Designing a minibinder against a Helicobacter ATP-binding protein

The target is an ATP-binding protein from Helicobacter, and the sequence used here may be just one domain of it. The binding site is mostly helical, with nonpolar side chains lying among charged and polar ones. The binder is a 71-residue miniprotein that lays two helices against this surface.

Target sequence: MQQEIVVEEPNKITIAYNLEQTISKLKESVDLLEKNEQYNDAYALVCGIKSIVDEFHKDVTLHVSNNSKPPKRKRKSS

Starting binder sequence: SDDDLTEEQKEELLANIKEKIKELLEKIKRVLEKAPGVPESKKKEVYEDVEERMELLYEDVVELLEEEDEN

Structure prediction before any mutation:
Amino acid sequence: MQQEIVVEEPNKITIAYNLEQTISKLKESVDLLEKNEQYNDAYALVCGIKSIVDEFHKDVTLHVSNNSKPPKRKRKSS
Amino acid sequence: SDDDLTEEQKEELLANIKEKIKELLEKIKRVLEKAPGVPESKKKEVYEDVEERMELLYEDVVELLEEEDEN
Repeated sequence: MQQEIVVEEPNKITIAYNLEQTISKLKESVDLLEKNEQYNDAYALVCGIKSIVDEFHKDVTLHVSNNSKPPKRKRKSS
Repeated sequence: SDDDLTEEQKEELLANIKEKIKELLEKIKRVLEKAPGVPESKKKEVYEDVEERMELLYEDVVELLEEEDEN
């Protein structure tokens, strides 16, 4: 059960920052497990990275798809 | 305003993401090399799968930021 704050639409810049932060956290976790010689746990984390990356890719794809809608913002120009 | 990055900030953000992906992939490769009891074919499969998905994700972020840059 995720508690997510529903905002209108995640900003493209926010998505990029979230990706950078997530990659940094993953790298730190892998590095810590490797440093502790917990290679089985590190391997399990690496396998989980695929799911995490897939989740980000789906979020980005959904954002791009929503922006592809016919009604564009150009009508708001004043 | 806060929604927009300068071109310099955008370039730096993309460069940081690319560098971190590269570093993560190198760490993944090392973990896979040292993982006991994992067949080499599985190591290759996992690495290639993660690498491909990271490349797709990076390309999507580039498109997102480029689209915002020149609309």

All structures are computed, and every statement about binding comes from a prediction of interface quality, not from a measurement. Each variant is built on and compared with the parent, the best design up to that point.

1. Leu24→Tyr makes the modelled interaction weaker. In the binder's first helix, Leu24 rests against the target's Ile23, Leu26 and Lys27. Tyrosine reaches target Ile49 but gives up Ile23, and the binder's Ile28, Val31 and Met54 each lose a nonpolar contact, although others form nearby. A rigid ring with a polar tip probably fits this spot less well than an aliphatic chain. The parent stays.

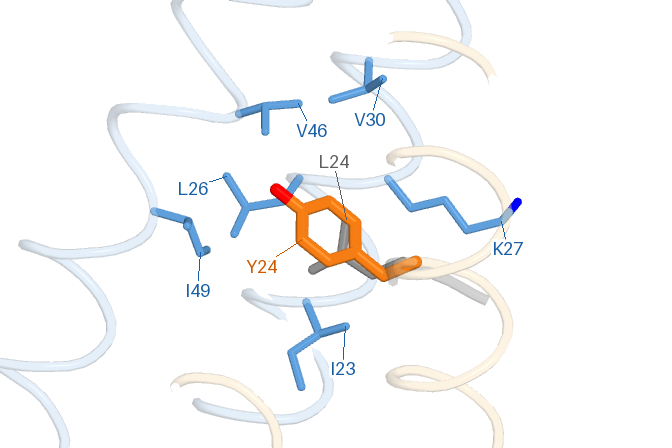
Leu24→Tyr, with the old side chain in gray, the new one in orange and target residues, including Ile23, Leu26, Lys27 and Ile49, in blue. These views use one predicted model apiece and draw its polar contacts as dashes; some don't hold up in repeat predictions, and the text doesn't count them.

2. With Leu24→Met + Lys34→Arg, the modelled interaction is about the same. Methionine keeps leucine's partners on the target, Ile23, Leu26 and Lys27, which suggests that a flexible nonpolar chain suits the position. Further along the helix, Arg34 still touches target Tyr39 but lacks the lysine's salt bridge to target Glu34. Neither replacement is kept.

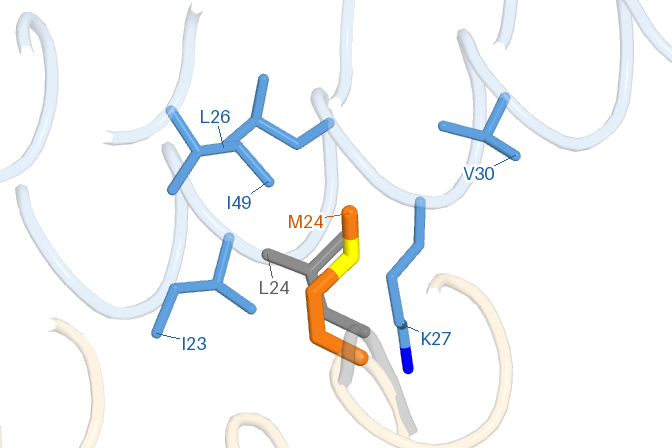
Leu24→Met beside target Ile23, Leu26 and Lys27.

3. Val50→Tyr + Arg53→Leu leaves the modelled interaction essentially unchanged. Both sit in the binder's second helix. Val50 only grazes the target, whereas tyrosine lies against target Val46 and Ile49 and hydrogen-bonds to the backbone of Val46 and Cys47. Leu53 meets target Lys50 and Val53, but the arginine's salt bridge to Asp54 goes, as does the one from binder Asp49 to target Lys50. Gains and losses may cancel, and the parent stands.

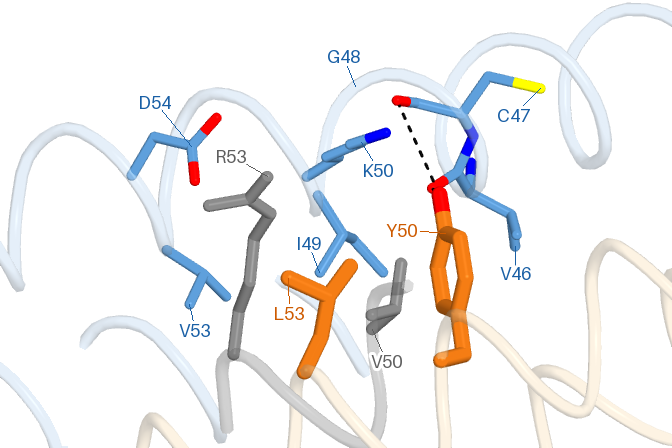
Val50→Tyr + Arg53→Leu with target Val46, Cys47, Ile49, Lys50, Val53 and Asp54.

4. Asp3→Lys + Glu68→Asp has no real effect on the modelled interaction. These positions lie in the binder's two tails. Asp3 hydrogen-bonds to target Asn11, while lysine merely brushes target Ile13, and either acid at 68 makes only glancing contact with target Lys12. An exposed hydrogen bond competes with water, which may be why its loss goes unnoticed. The pair is dropped.

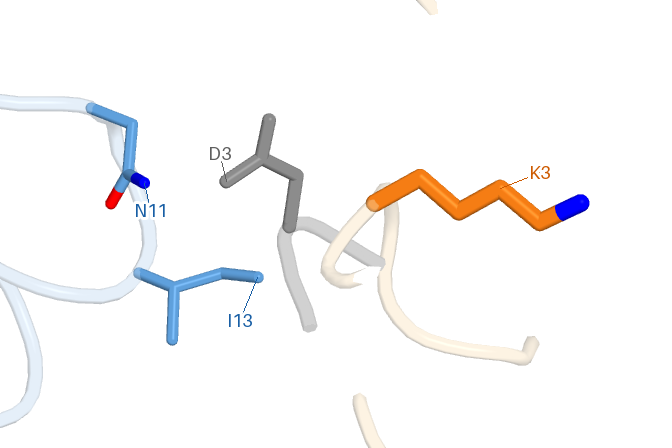
Asp3→Lys near target Asn11 and Ile13.

5. For Asn16→Ser + Val61→Thr, the modelled interaction holds level. In the first helix, serine forms a hydrogen bond to target Glu20, which asparagine hardly reaches. In the second, threonine, similar in shape to valine, keeps target Ala16 and adds Leu19. The new contacts bring no net benefit, and the parent remains.

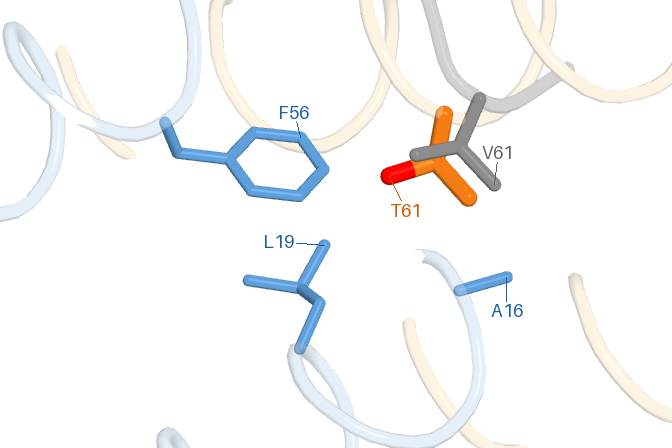
Val61→Thr with target Ala16, Leu19 and Phe56.

6. Asp4→Gly + Glu67→Asp makes the modelled interaction neither stronger nor weaker. Before and after, these tail positions only skim the target, 4 at Ile13 and 67 at Lys12, so there is probably little to gain or lose. Elsewhere, binder Leu65 and Glu68 settle against target Lys12, and binder Lys27 loses its salt bridge to target Glu34. Neither replacement is retained.

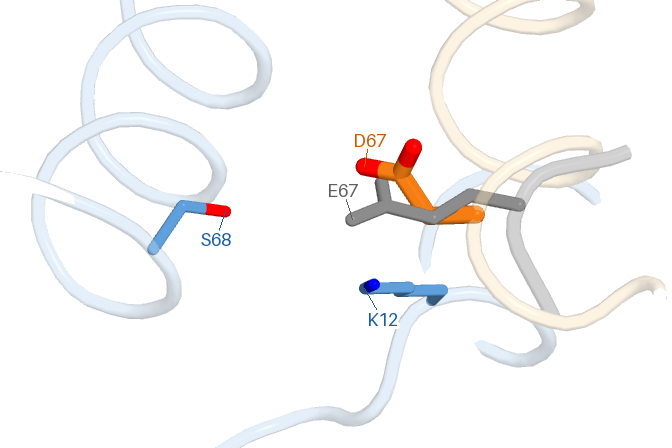
Glu67→Asp near target Lys12 and Ser68.

7. After Asp3→Glu + Glu23→Asp, the modelled interaction is much as before. Glu3 lacks the hydrogen bond to target Asn11. In the first helix, the shorter Asp23 still touches target Lys27 but no longer forms a salt bridge with it. A new bridge from binder Glu68 to target Lys12 may compensate. The parent stays.

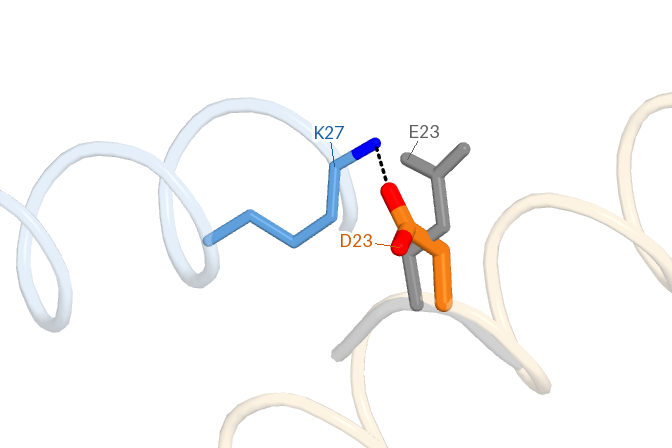
Glu23→Asp beside target Lys27.

8. Leu32→Glu, on its own, leaves the modelled interaction about where it was. Late in the first helix, leucine leans on target Tyr43, and glutamate does too. Its methylene groups can presumably meet the ring while the charge stays in water, so this position need not be strictly nonpolar. The replacement is not adopted.

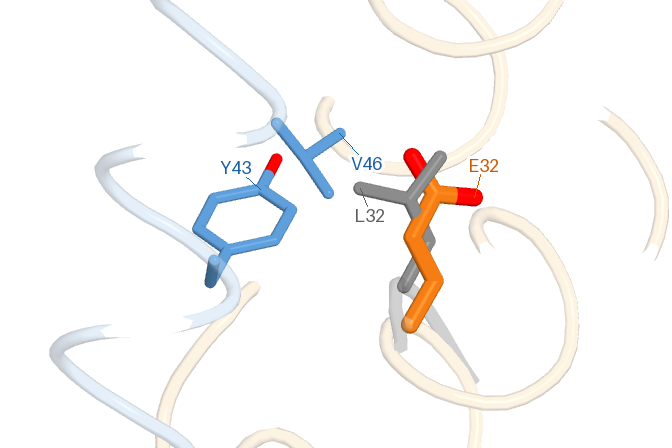
Leu32→Glu with target Tyr43 and Val46.

9. Val61→Thr + Glu68→Asp produces no clear shift in the modelled interaction. Threonine again preserves the contact with target Ala16, so position 61 appears to tolerate a hydroxyl group. The shorter Asp68 loses what was only a faint contact with target Lys12. The parent is unchanged.

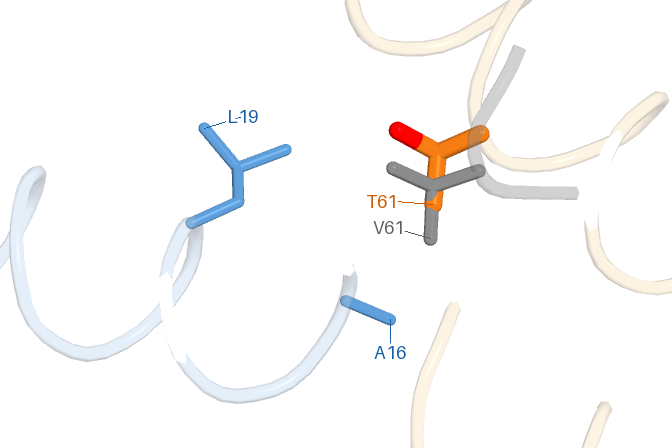
Val61→Thr next to target Ala16 and Leu19.

10. With Glu67→Asp alone, the modelled interaction stays level. Glutamate just reaches target Lys12, and aspartate has no lasting contact, while binder Leu65 picks up that lysine. As in variant 6, the length of this tail acid seems unimportant, and glutamate stays.

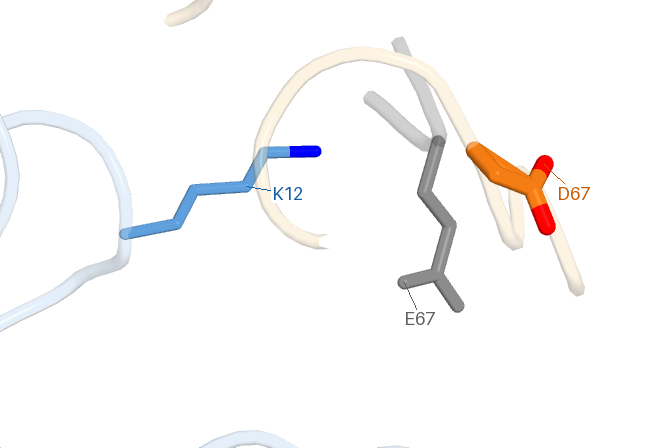
Glu67→Asp near target Lys12.

11. Ile17→Leu + Glu23→Ser yields a modelled interaction comparable to the parent's. In the first helix, Ile17 lies against target Ala16 and Glu20, while leucine meets Leu19 instead, still finding a nonpolar partner. Ser23 touches target Lys27 but cannot form a salt bridge. Together with variant 7, this suggests that the bridge is dispensable. The pair is set aside.

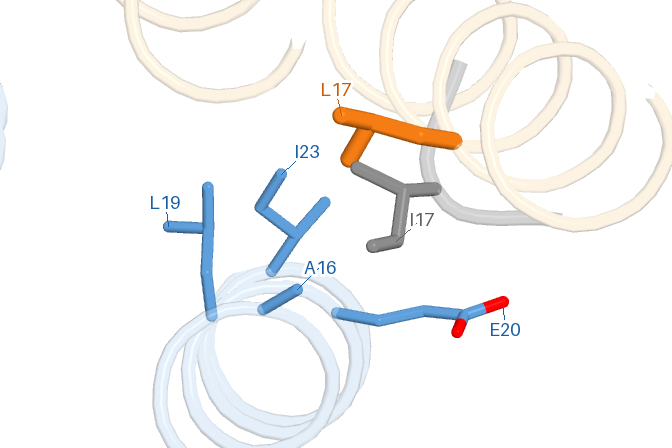
Ile17→Leu among target Ala16, Leu19, Glu20 and Ile23.

12. Asp4→Val makes no appreciable difference to the modelled interaction. Like aspartate, valine only grazes target Ile13. A nonpolar side chain helps mainly when it is buried, and this tail position probably stays too exposed. The parent is retained.

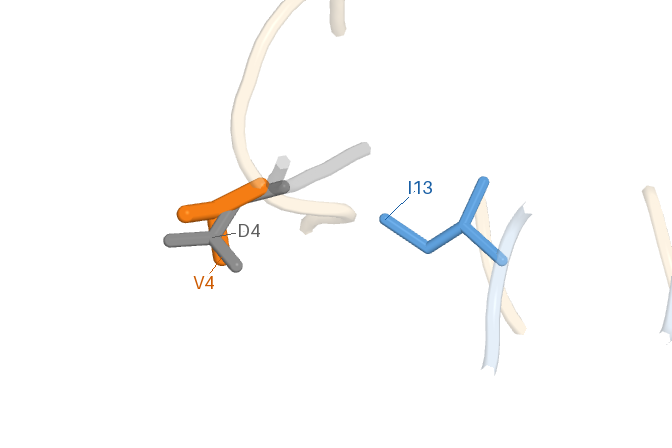
Asp4→Val near target Ile13.

13. With Leu64→Met, the modelled interaction gets stronger. Near the end of the second helix, Leu64 contacts target Lys12, Ile15, Val60 and Val64. Methionine exchanges Val60 for His63 and keeps the rest, so its longer, unbranched chain may fit this largely nonpolar patch better. Binder Asn16 also gains a hydrogen bond to target Glu20, and binder Leu65 touches target Lys12. This variant becomes the parent.

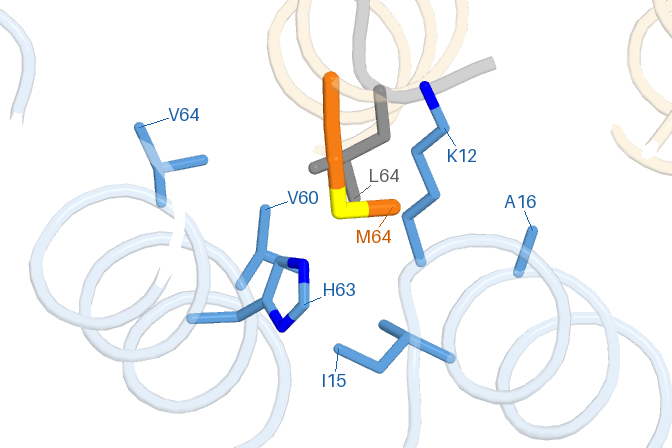
Leu64→Met among target Lys12, Ile15, Val60, His63 and Val64.

14. Asp2→Pro + Asn16→Ser strengthens the modelled interaction. In the N-terminal tail, Asp2 has no stable partner, and proline only brushes target Asn11 and Ile13. Ser16 hydrogen-bonds to target Glu20, as asparagine already does in this parent. The contacts do not explain the gain. Proline may stiffen the tail, but neither replacement is tested alone. Both are carried forward.

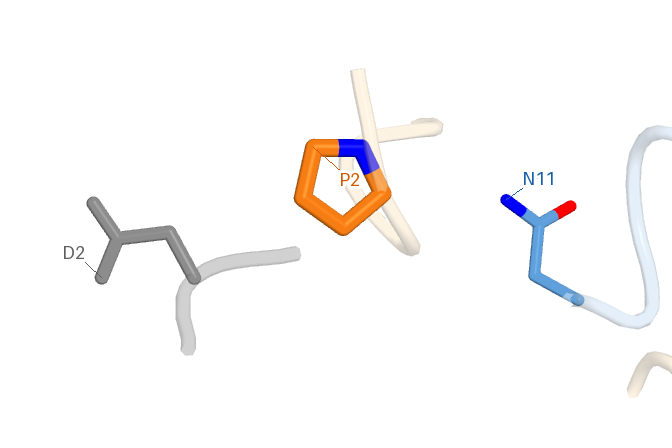
Asp2→Pro near target Asn11, with the old binder laid onto the new pose.

15. Under Val38→Lys + Val46→Leu, the modelled interaction grows stronger. In the loop between the helices, Lys38 keeps valine's contact with target Tyr43. In the second helix, the binder's Val46 meets only target Cys47, whereas leucine also reaches target Tyr43, Val46 and Lys50. Binder Arg30 gains a salt bridge to target Glu34 as well. Fuller packing by the larger side chain is a plausible cause, though the two replacements cannot be separated. Both enter the parent.

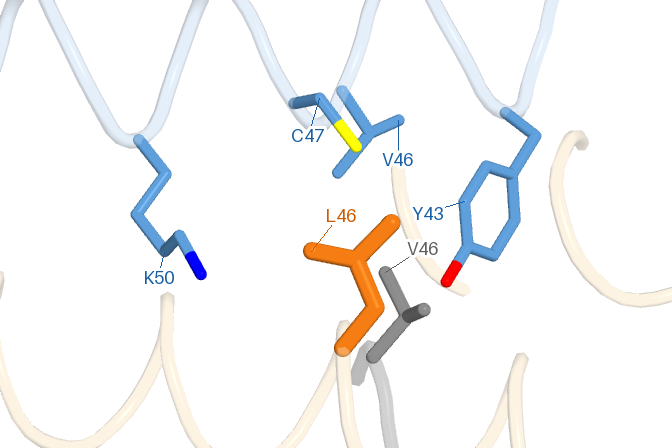
Val46→Leu against target Tyr43, Val46, Cys47 and Lys50.

16. Arg30→Gly + Arg53→Tyr makes the modelled interaction much weaker. Gly30 loses the salt bridge to target Glu34, and glycine tends to destabilize a helix. Tyr53 touches target Lys50 and Val53 and hydrogen-bonds to Asp54 and His57, but gives up the salt bridge to Asp54. Since variant 3 tolerates losing Arg53, glycine or the bulky ring may be responsible, though neither is isolated. Added contacts evidently do not guarantee a better prediction, and the parent stays.

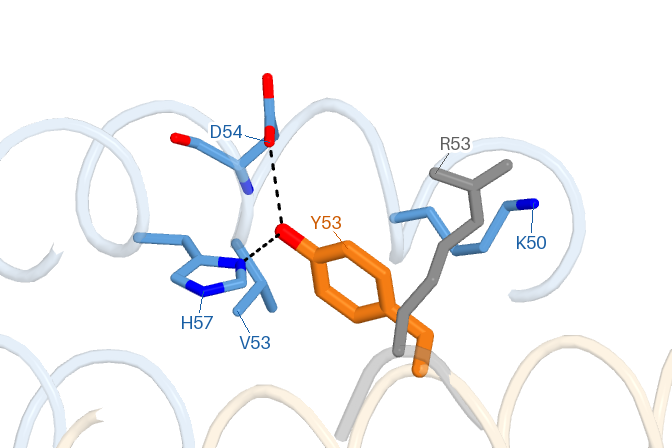
Arg53→Tyr with target Lys50, Val53, Asp54 and His57.

The best design overall is variant 15, carrying Asp2→Pro + Asn16→Ser + Val38→Lys + Val46→Leu + Leu64→Met. Its modelled interaction is much stronger than that of the starting binder, and its interface is predicted with confidence.

Final binder sequence: SPDDLTEEQKEELLASIKEKIKELLEKIKRVLEKAPGKPESKKKELYEDVEERMELLYEDVVEMLEEEDEN

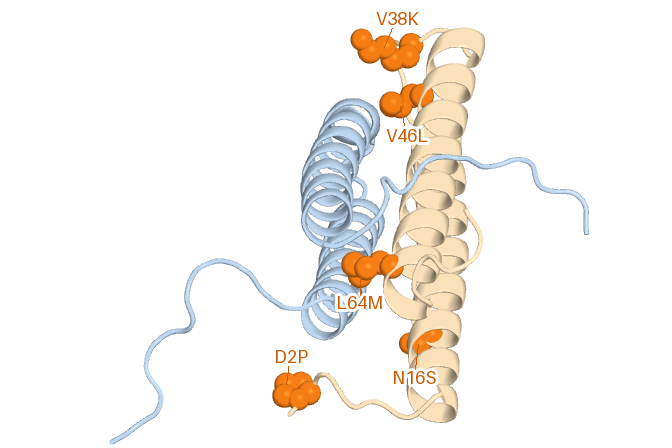
The final complex, with the target in pale blue, the binder in pale orange and side chains that differ from the start as orange spheres.

The predictions favor a continuous nonpolar face across both binder helices. In the first, Leu13, Ile17, Ile21, Leu24, Ile28 and Val31 cover a strip of the target running through Ala16, Leu19, Ile23 and Leu26 to Ala42, Val46 and Ile49. Position 24 suits leucine and appears to accept methionine. In the second, Met54 meets target Val53, and Leu57 meets target Leu19 and Phe56. Methionine at 64, against target Ile15, His63 and Val64, is the one improvement traced to a single replacement. Leucine at 46, spanning target Tyr43 to Lys50, is favored together with Lys38, as is Pro2 together with Ser16.

Around this face, the best model pairs binder Lys27, Arg30, Asp49 and Arg53 with the opposite charges of target Asp31, Glu34, Lys50 and Asp54, and binder Ser16 with target Glu20. Binder positions 23, 32 and 61 and the tail positions 3, 4, 67 and 68 appear tolerant, with little to gain from the replacements tried. The predictions argue against tyrosine at 24 and, most strongly, against combining glycine at 30 with tyrosine at 53.